# Mutations at a modelled antibody interface with a YgiT-type zinc finger protein

The target was a YgiT-type zinc finger protein from *Sporolactobacillus*.

Target sequence: MLLVKQQKVQRHESTCICGEHAEFRYGTRDFFIGTRKITVQNIPHFYCSRCNKAYYDSNLPVDKLLRYAYLNNMDEIDWNNKERYI

Starting antibody Fv, numbered sequentially along each chain: VH: QVQLVQSGAEVKKPGASVKVSCKASGYTFTDYIISWVRQAPGQGIEWMGWIDPKAGYTNYAQKVQGRVTMTTDRSTSTAYMDLRSLRSDDTAVYYCARFYVNFDFESFEYNPLDVWGQGTTVTVSS VL: DVVMTQSPLSLPVTLGQPASISCRSSQSLLNFDGNSYLNWFQQRPGQSPRRLIYKASTLDSGVPDRFSGSGSGTDFTLKISRVEAEDVGFYYCMQDLRFPLTFGGGTKVEIK

A model of the two together, with the target as the first chain:
Amino acid sequence: MLLVKQQKVQRHESTCICGEHAEFRYGTRDFFIGTRKITVQNIPHFYCSRCNKAYYDSNLPVDKLLRYAYLNNMDEIDWNNKERYI
Amino acid sequence: QVQLVQSGAEVKKPGASVKVSCKASGYTFTDYIISWVRQAPGQGIEWMGWIDPKAGYTNYAQKVQGRVTMTTDRSTSTAYMDLRSLRSDDTAVYYCARFYVNFDFESFEYNPLDVWGQGTTVTVSS
Amino acid sequence: DVVMTQSPLSLPVTLGQPASISCRSSQSLLNFDGNSYLNWFQQRPGQSPRRLIYKASTLDSGVPDRFSGSGSGTDFTLKISRVEAEDVGFYYCMQDLRFPLTFGGGTKVEIK
């Protein structure tokens, strides 16, 4: 079993650890929970084009959204609708 | 020793309600989802729904949607399944079983229905 | 929902004889990790179900090695190499790739 760690946003600034500007975006990301692939749409993050990596704020309640989606048999869940779910 | 111990047998009339308990011991109660299934006499096993003790989220099988409420009491490590408006075809043995999924981070850690309660016979007769 | 179909419905066996139970799913149970998410449960008379096998072929702890599981995708088999008196009861497959969790209709194993 492989544990996959989310990349952590170290600051709320727009600078990647490589030194380049990381651009604020909304985007789609797949998460793997147990046997399920759950797609979270419109999740806020910072993206560094040099590193080709997304950085997510650890304070975002992504884990709560994923838990809700899993228990309700949802393969997709939209971050913009999180207030309906959590 | 991991155990799920259920409440005793119930005899009910149509239209009544039943509440079955499932007391967990030997593990951290909030780490596992609790699933409820039932087995009618001479029939197979039917999933009724599940509850996450950590967040309180539930999902119910469509066949019982609107008639079932699943709850937990974390202070007693006990799960409950309340089935209302009973009919004769609700006569069954009802089981709780635990279900592990790791939500703390992305993970393939997953262990479905590894420990079951002893069952609770519910008889609904006119 | 994923429909699980078991055969045979009833399986009379002689002690020491092998037994084989089939389970088919209406959808592939093959996950992107290469495993098929199919479980086998044993229910002895008067008892709750006990998991024997998970991921199609992995024996649970404490399960005798006369039990084995095989198959992938949509077709799965549980085998008992030499049936013992304690093996009498019902056997169920269950898929856990998709919700709702769904069970096969069961196979009654009995000594003739």

All structures and outcomes were computed, not measured, and may not reflect real binding.

## 1. H:Phe103Trp

The first mutation modelled was H:Phe103Trp, and it appeared to impair binding severely. (H: and L: mark the antibody's heavy and light chains; unprefixed residues are the target's.) This CDR-H3 phenylalanine had packed against Ile33, Arg67 and Tyr70. With tryptophan no reliable complex emerged, suggesting little room for a larger ring.

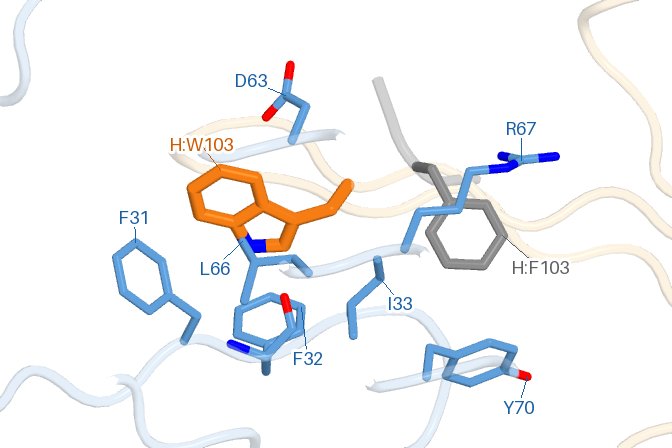
H:Phe103Trp near Ile33, Arg67 and Tyr70, with the old side chain gray, the new one orange and target residues blue. Each close-up shows one of several predicted models, with close polar atoms joined by dashes; the description keeps to bonds found in a majority of the models.

## 2. H:Ala55Glu

H:Ala55Glu pushed predicted binding upward. The CDR-H2 alanine had only grazed Arg67, whereas glutamate reached helical Lys64, and H:Ile33 gained contact with Tyr70. The added packing may have outweighed repulsion from nearby Asp63. This design became the parent sequence.

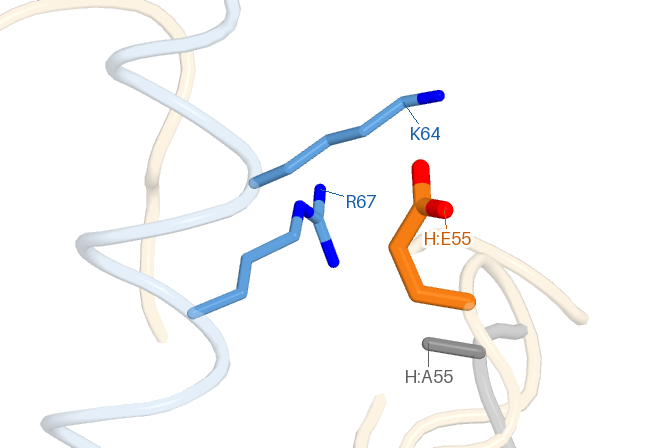
H:Ala55Glu beside Lys64 and Arg67.

## 3. H:Glu106Arg, L:Phe32Glu and L:Phe99Leu

For the variant combining H:Glu106Arg, L:Phe32Glu and L:Phe99Leu, predicted affinity declined sharply. H:Glu106 had hydrogen-bonded to the Phe32 backbone, L:Phe32 had packed on Phe32, Thr35 and Arg36, and L:Phe99 on Asn73. The variant could not be placed with confidence, and no single mutation could be blamed.

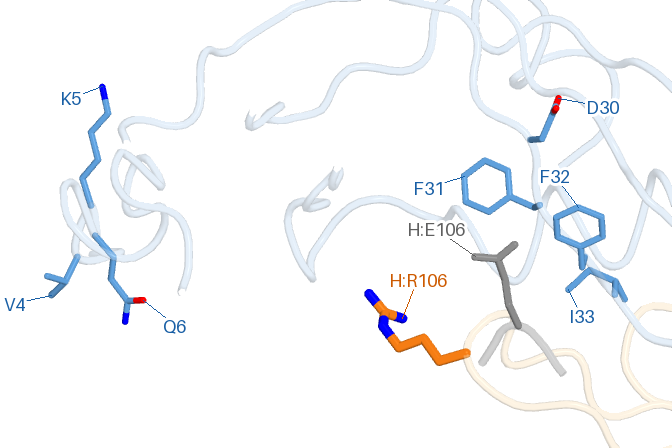
H:Glu106Arg near Gln6, Phe31 and Phe32.

## 4. H:Tyr57Glu and H:Glu106Met

H:Tyr57Glu with H:Glu106Met was predicted to leave binding about unchanged. In CDR-H2, H:Tyr57 had covered Arg67, Tyr68, Leu71 and Ile86; glutamate retained only Tyr68. As the antibody shifted, methionine lost the Phe32 hydrogen bond but settled against Phe31, Tyr56, Val62 and Leu66, a hydrophobic gain that perhaps offset the losses. Neither mutation was kept.

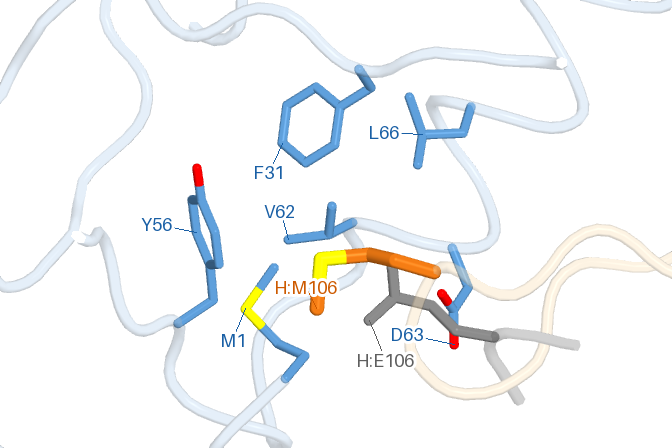
H:Glu106Met near Phe31, Tyr56, Val62 and Leu66, with the old binder laid onto the new pose.

## 5. H:Glu55Gln, H:Tyr57His and H:Phe103Ser

Modelled together, H:Glu55Gln, H:Tyr57His and H:Phe103Ser appeared to impair binding greatly. Glutamine still touched Lys64, but histidine lost Arg67 and Leu71 while bonding to the Tyr85 backbone. Serine kept none of the phenylalanine's contacts, and the pose moved. Lost hydrophobic packing was a plausible cause.

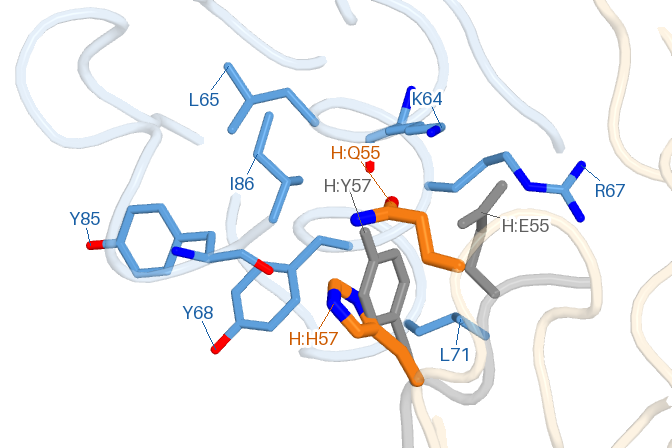
H:Tyr57His and H:Glu55Gln near Lys64, Tyr68, Tyr85 and Ile86.

## 6. H:Tyr57Trp

H:Tyr57Trp alone drove predicted binding far downward. The indole kept the tyrosine's partners and added Lys64, which also formed a salt bridge with H:Glu55. However, the antibody shifted, separating H:Ile33 and H:Trp50 from Tyr70, and H:Asp52 from Leu71. These losses may have outweighed the local gain.

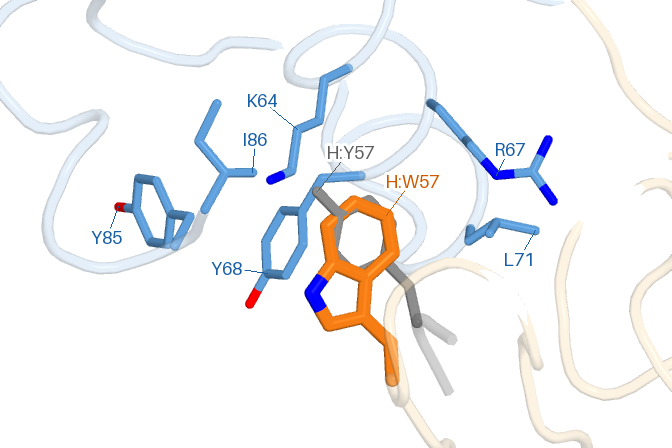
H:Tyr57Trp against Lys64, Arg67, Tyr68, Leu71 and Ile86.

## 7. H:Asn102Arg

For the H:Asn102Arg variant, computed affinity declined. Both side chains merely brushed Ile33, so the effect was probably indirect: farther along CDR-H3, H:Glu106 lost its hold on Phe31 and the Phe32 backbone.

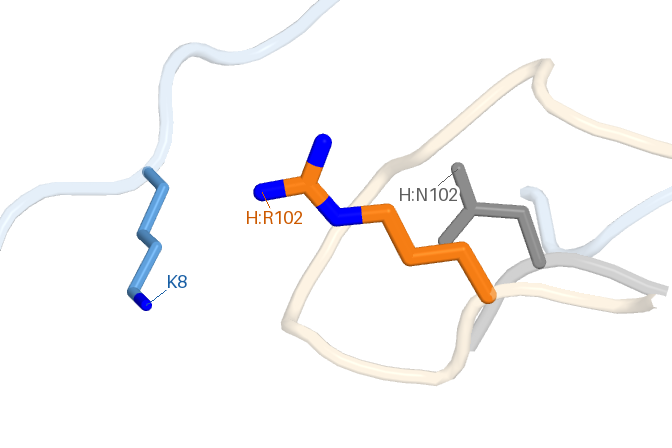
H:Asn102Arg shown with Lys8.

## 8. H:Tyr57Trp, H:Phe108Gln and L:Phe99Leu

The prediction for H:Tyr57Trp with H:Phe108Gln and L:Phe99Leu was enhanced binding. Tryptophan again reached Lys64, and the H:Glu55 salt bridge formed, this time with Tyr70 packing preserved. Glutamine largely withdrew from Leu3 and Phe32, while the CDR-L3 leucine still touched Asn73 without the former hydrogen bond.

Since tryptophan alone had fared poorly, one or both smaller side chains may have let the antibody accommodate it. All three mutations entered the parent sequence.

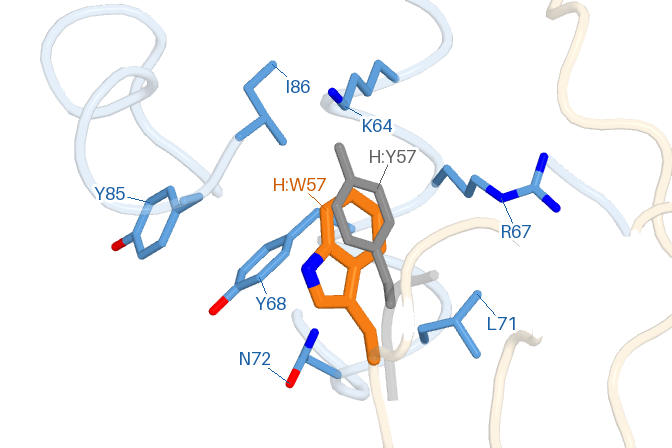
H:Tyr57Trp near Lys64, Arg67, Tyr68, Leu71 and Ile86.

## 9. H:Asp52Lys, H:Phe103Arg and H:Tyr110Trp

The model of H:Asp52Lys, H:Phe103Arg and H:Tyr110Trp indicated severely impaired binding, with no dependable pose. H:Asp52 had formed a salt bridge with Arg67, H:Phe103 had packed on that same arginine, and H:Tyr110 on Thr35. Placing positive charges around Arg67 was probably unfavorable.

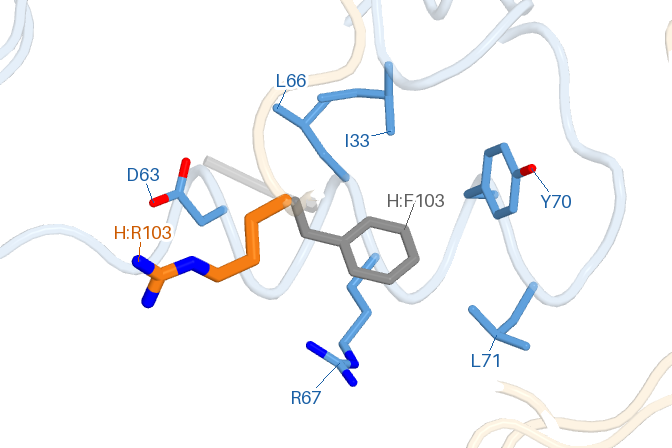
H:Phe103Arg near Ile33, Arg67 and Tyr70, with the variant laid onto the earlier design's pose.

## 10. H:Trp57Ala and L:Phe32Pro

H:Trp57Ala with L:Phe32Pro sent predicted binding steeply downward. Alanine retained only Leu71 from the indole's broad footprint, and the H:Glu55 salt bridge disappeared. Proline still touched Phe32, but neighboring L:Asn31 lost its bond to the Thr35 backbone, so either site could have contributed.

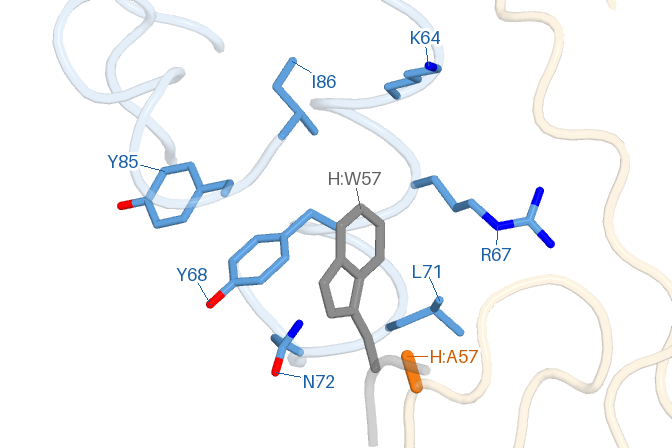
H:Trp57Ala facing Lys64, Arg67, Tyr68, Leu71 and Ile86.

## 11. H:Lys54Glu and H:Phe105Pro

For H:Lys54Glu with H:Phe105Pro, predicted affinity fell. Glutamate removed a like-charge pairing with Arg67 but formed no salt bridge. H:Phe105 had lain among Gln6, Lys8, Phe31, Tyr56, Val62 and Leu66, its backbone bonded to Asp63. Proline kept only Phe31 and Leu66, probably underfilling this largely hydrophobic site.

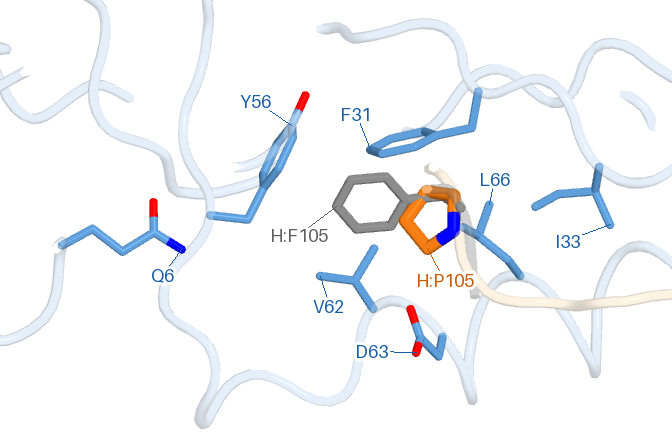
H:Phe105Pro near Phe31, Tyr56, Val62 and Leu66.

## 12. H:Glu55Asp, H:Trp57Met and H:Phe105Met

H:Glu55Asp, H:Trp57Met and H:Phe105Met together were predicted to reduce binding greatly, and no credible complex was obtained. The design shortened the partner of Lys64 and replaced two extensively packed rings with flexible chains, suggesting that charge and hydrophobicity were insufficient without matching shape.

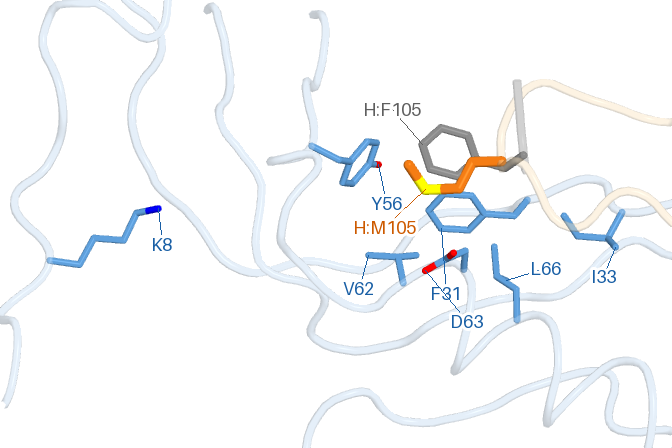
H:Phe105Met near Phe31, Tyr56, Val62 and Leu66.

## 13. H:Phe105Asn and L:Phe32Lys

When modelled, H:Phe105Asn with L:Phe32Lys appeared to weaken binding greatly. The small, polar asparagine held only Phe31. The CDR-L1 lysine still packed on Phe32 but brought positive charge close to Lys37. Both changes plausibly contributed.

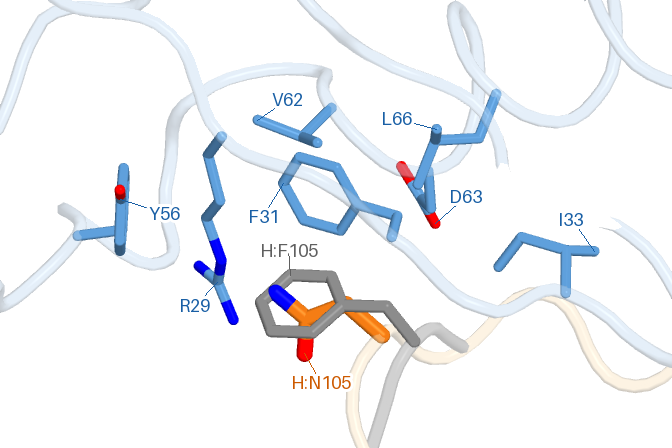
H:Phe105Asn near Phe31, Tyr56, Val62 and Leu66.

## 14. H:Trp50Tyr, H:Lys54His and L:Tyr37His

H:Trp50Tyr, H:Lys54His and L:Tyr37His pushed computed binding far downward. Tyrosine preserved the packing and hydrogen bond to Leu71 but lost Tyr70. H:His54 left Arg67, L:His37 left Thr35, and the pose shifted, consistent with weaker support on both the helix and the loop.

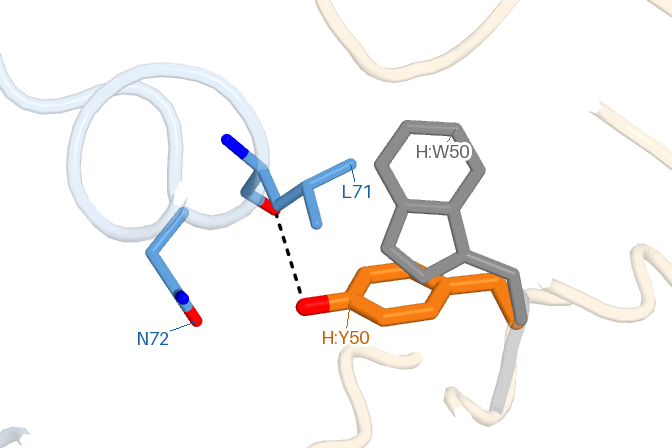
H:Trp50Tyr near Leu71 and Asn72, with the old binder laid onto the new pose.

## 15. H:Ile33Asp and H:Trp57Tyr

For H:Ile33Asp with H:Trp57Tyr, predicted affinity dropped sharply, and the model found no convincing arrangement. Tyrosine had served at H:57 in earlier designs. The likelier cause was therefore aspartate, which put a charge where the CDR-H1 isoleucine had packed on Tyr70 and Leu71.

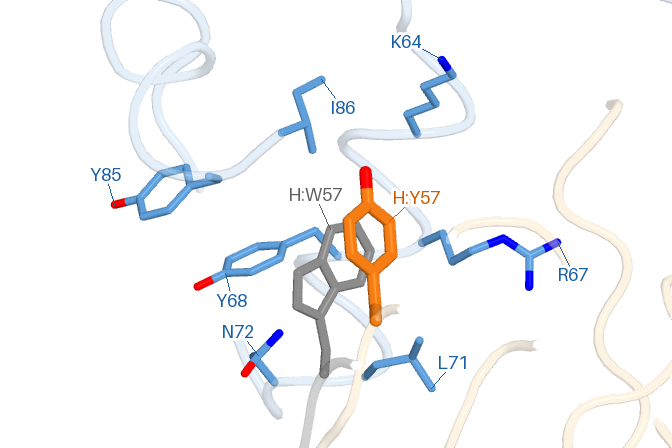
H:Trp57Tyr near Arg67, Tyr68, Leu71 and Ile86.

## 16. H:Thr30Ile, H:Trp57Phe and H:Phe103Met

The prediction for H:Thr30Ile, H:Trp57Phe and H:Phe103Met was reduced binding. Position H:30 remained marginal to Arg67, and the other replacements kept their predecessors' partners. H:Phe105, however, lost Gln6, Lys8 and Tyr56, hinting that CDR-H3 sat less well.

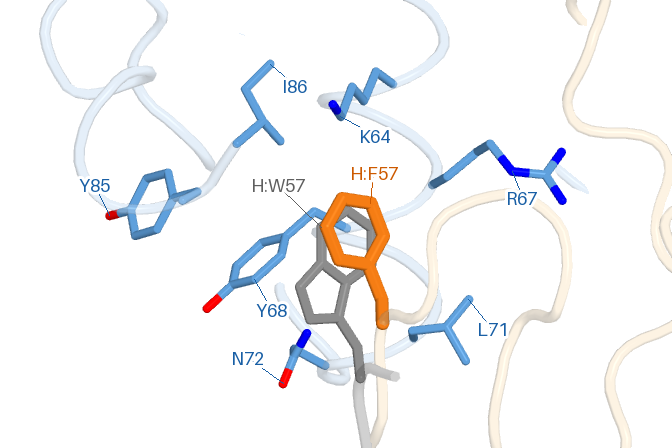
H:Trp57Phe against Lys64, Arg67, Tyr68, Leu71 and Ile86.

## 17. H:Phe99Leu and L:Ser36Asn

H:Phe99Leu and L:Ser36Asn, modelled together, appeared to enhance binding. Position H:99 in CDR-H3 only skimmed Tyr70 before and after, and L:36 in CDR-L1 made no lasting target contact, so the contacts did not explain the gain. Both mutations joined the parent sequence.

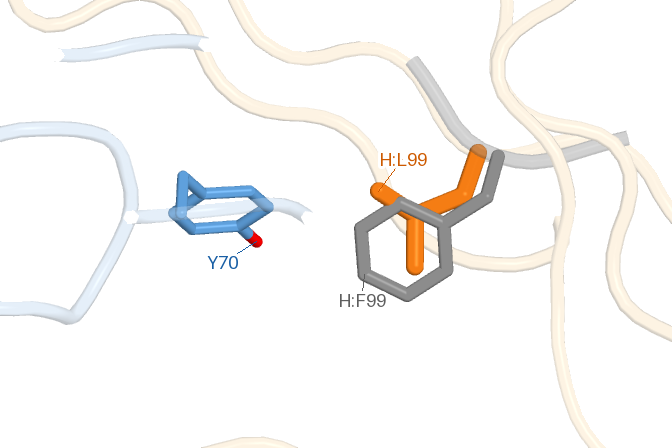
H:Phe99Leu near Tyr70.

## 18. H:Trp57Pro and H:Asp104Lys

H:Trp57Pro with H:Asp104Lys moved predicted binding strongly downward. Proline retained only Tyr68 and Leu71. Lysine made no stable contact, giving up the aspartate's salt bridge with Lys8. Relief of repulsion from Asp63 apparently did not compensate for these losses.

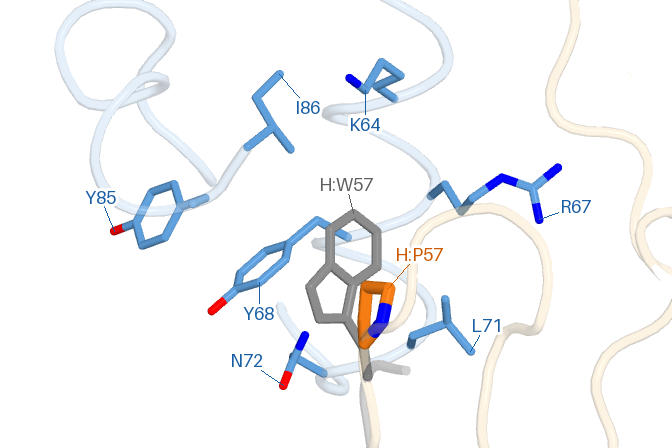
H:Trp57Pro facing Lys64, Arg67, Tyr68, Leu71 and Ile86.

## The preferred design and the target's requirements

Design 17 was the best overall, with a confidently modelled interface and far better predicted binding than the starting antibody. It carried H:Ala55Glu, H:Tyr57Trp, H:Phe99Leu, H:Phe108Gln, L:Ser36Asn and L:Phe99Leu.

Final sequence: VH: QVQLVQSGAEVKKPGASVKVSCKASGYTFTDYIISWVRQAPGQGIEWMGWIDPKEGWTNYAQKVQGRVTMTTDRSTSTAYMDLRSLRSDDTAVYYCARLYVNFDFESQEYNPLDVWGQGTTVTVSS VL: DVVMTQSPLSLPVTLGQPASISCRSSQSLLNFDGNNYLNWFQQRPGQSPRRLIYKASTLDSGVPDRFSGSGSGTDFTLKISRVEAEDVGFYYCMQDLRLPLTFGGGTKVEIK

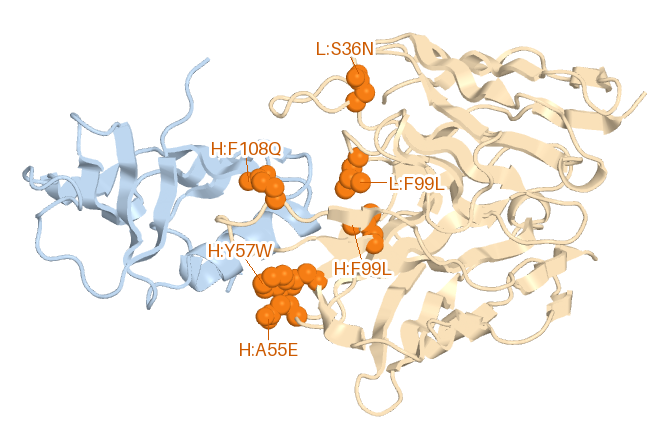
The final complex, with the target pale blue, the binder pale orange and side chains differing from the start as orange spheres.

The predictions favored hydrophobic coverage of the helix bearing Arg67, Tyr70 and Leu71, supplied by H:Ile33, H:Trp50, H:Phe103 and an aromatic residue at H:57. Tryptophan there was beneficial only alongside H:Gln108 and L:Leu99. They also favored H:Phe105 against Phe31, Tyr56, Val62 and Leu66, and acidic partners for the target's basic residues: H:Asp52 for Arg67, H:Glu55 for Lys64 and H:Asp104 for Lys8. Around Phe32 and Thr35, the preferred design retained aromatic L:Phe32, L:Tyr37 and H:Tyr110.

The predictions disfavored enlarging H:Phe103. With less certainty, because these mutations came in combinations, they also disfavored replacing H:Phe103 or H:Phe105 with small or polar residues, charging H:33, and adding positive charge beside Arg67, Lys8 or Lys37. Extra contacts were not favored when they came at the expense of packing on Tyr70 and Leu71.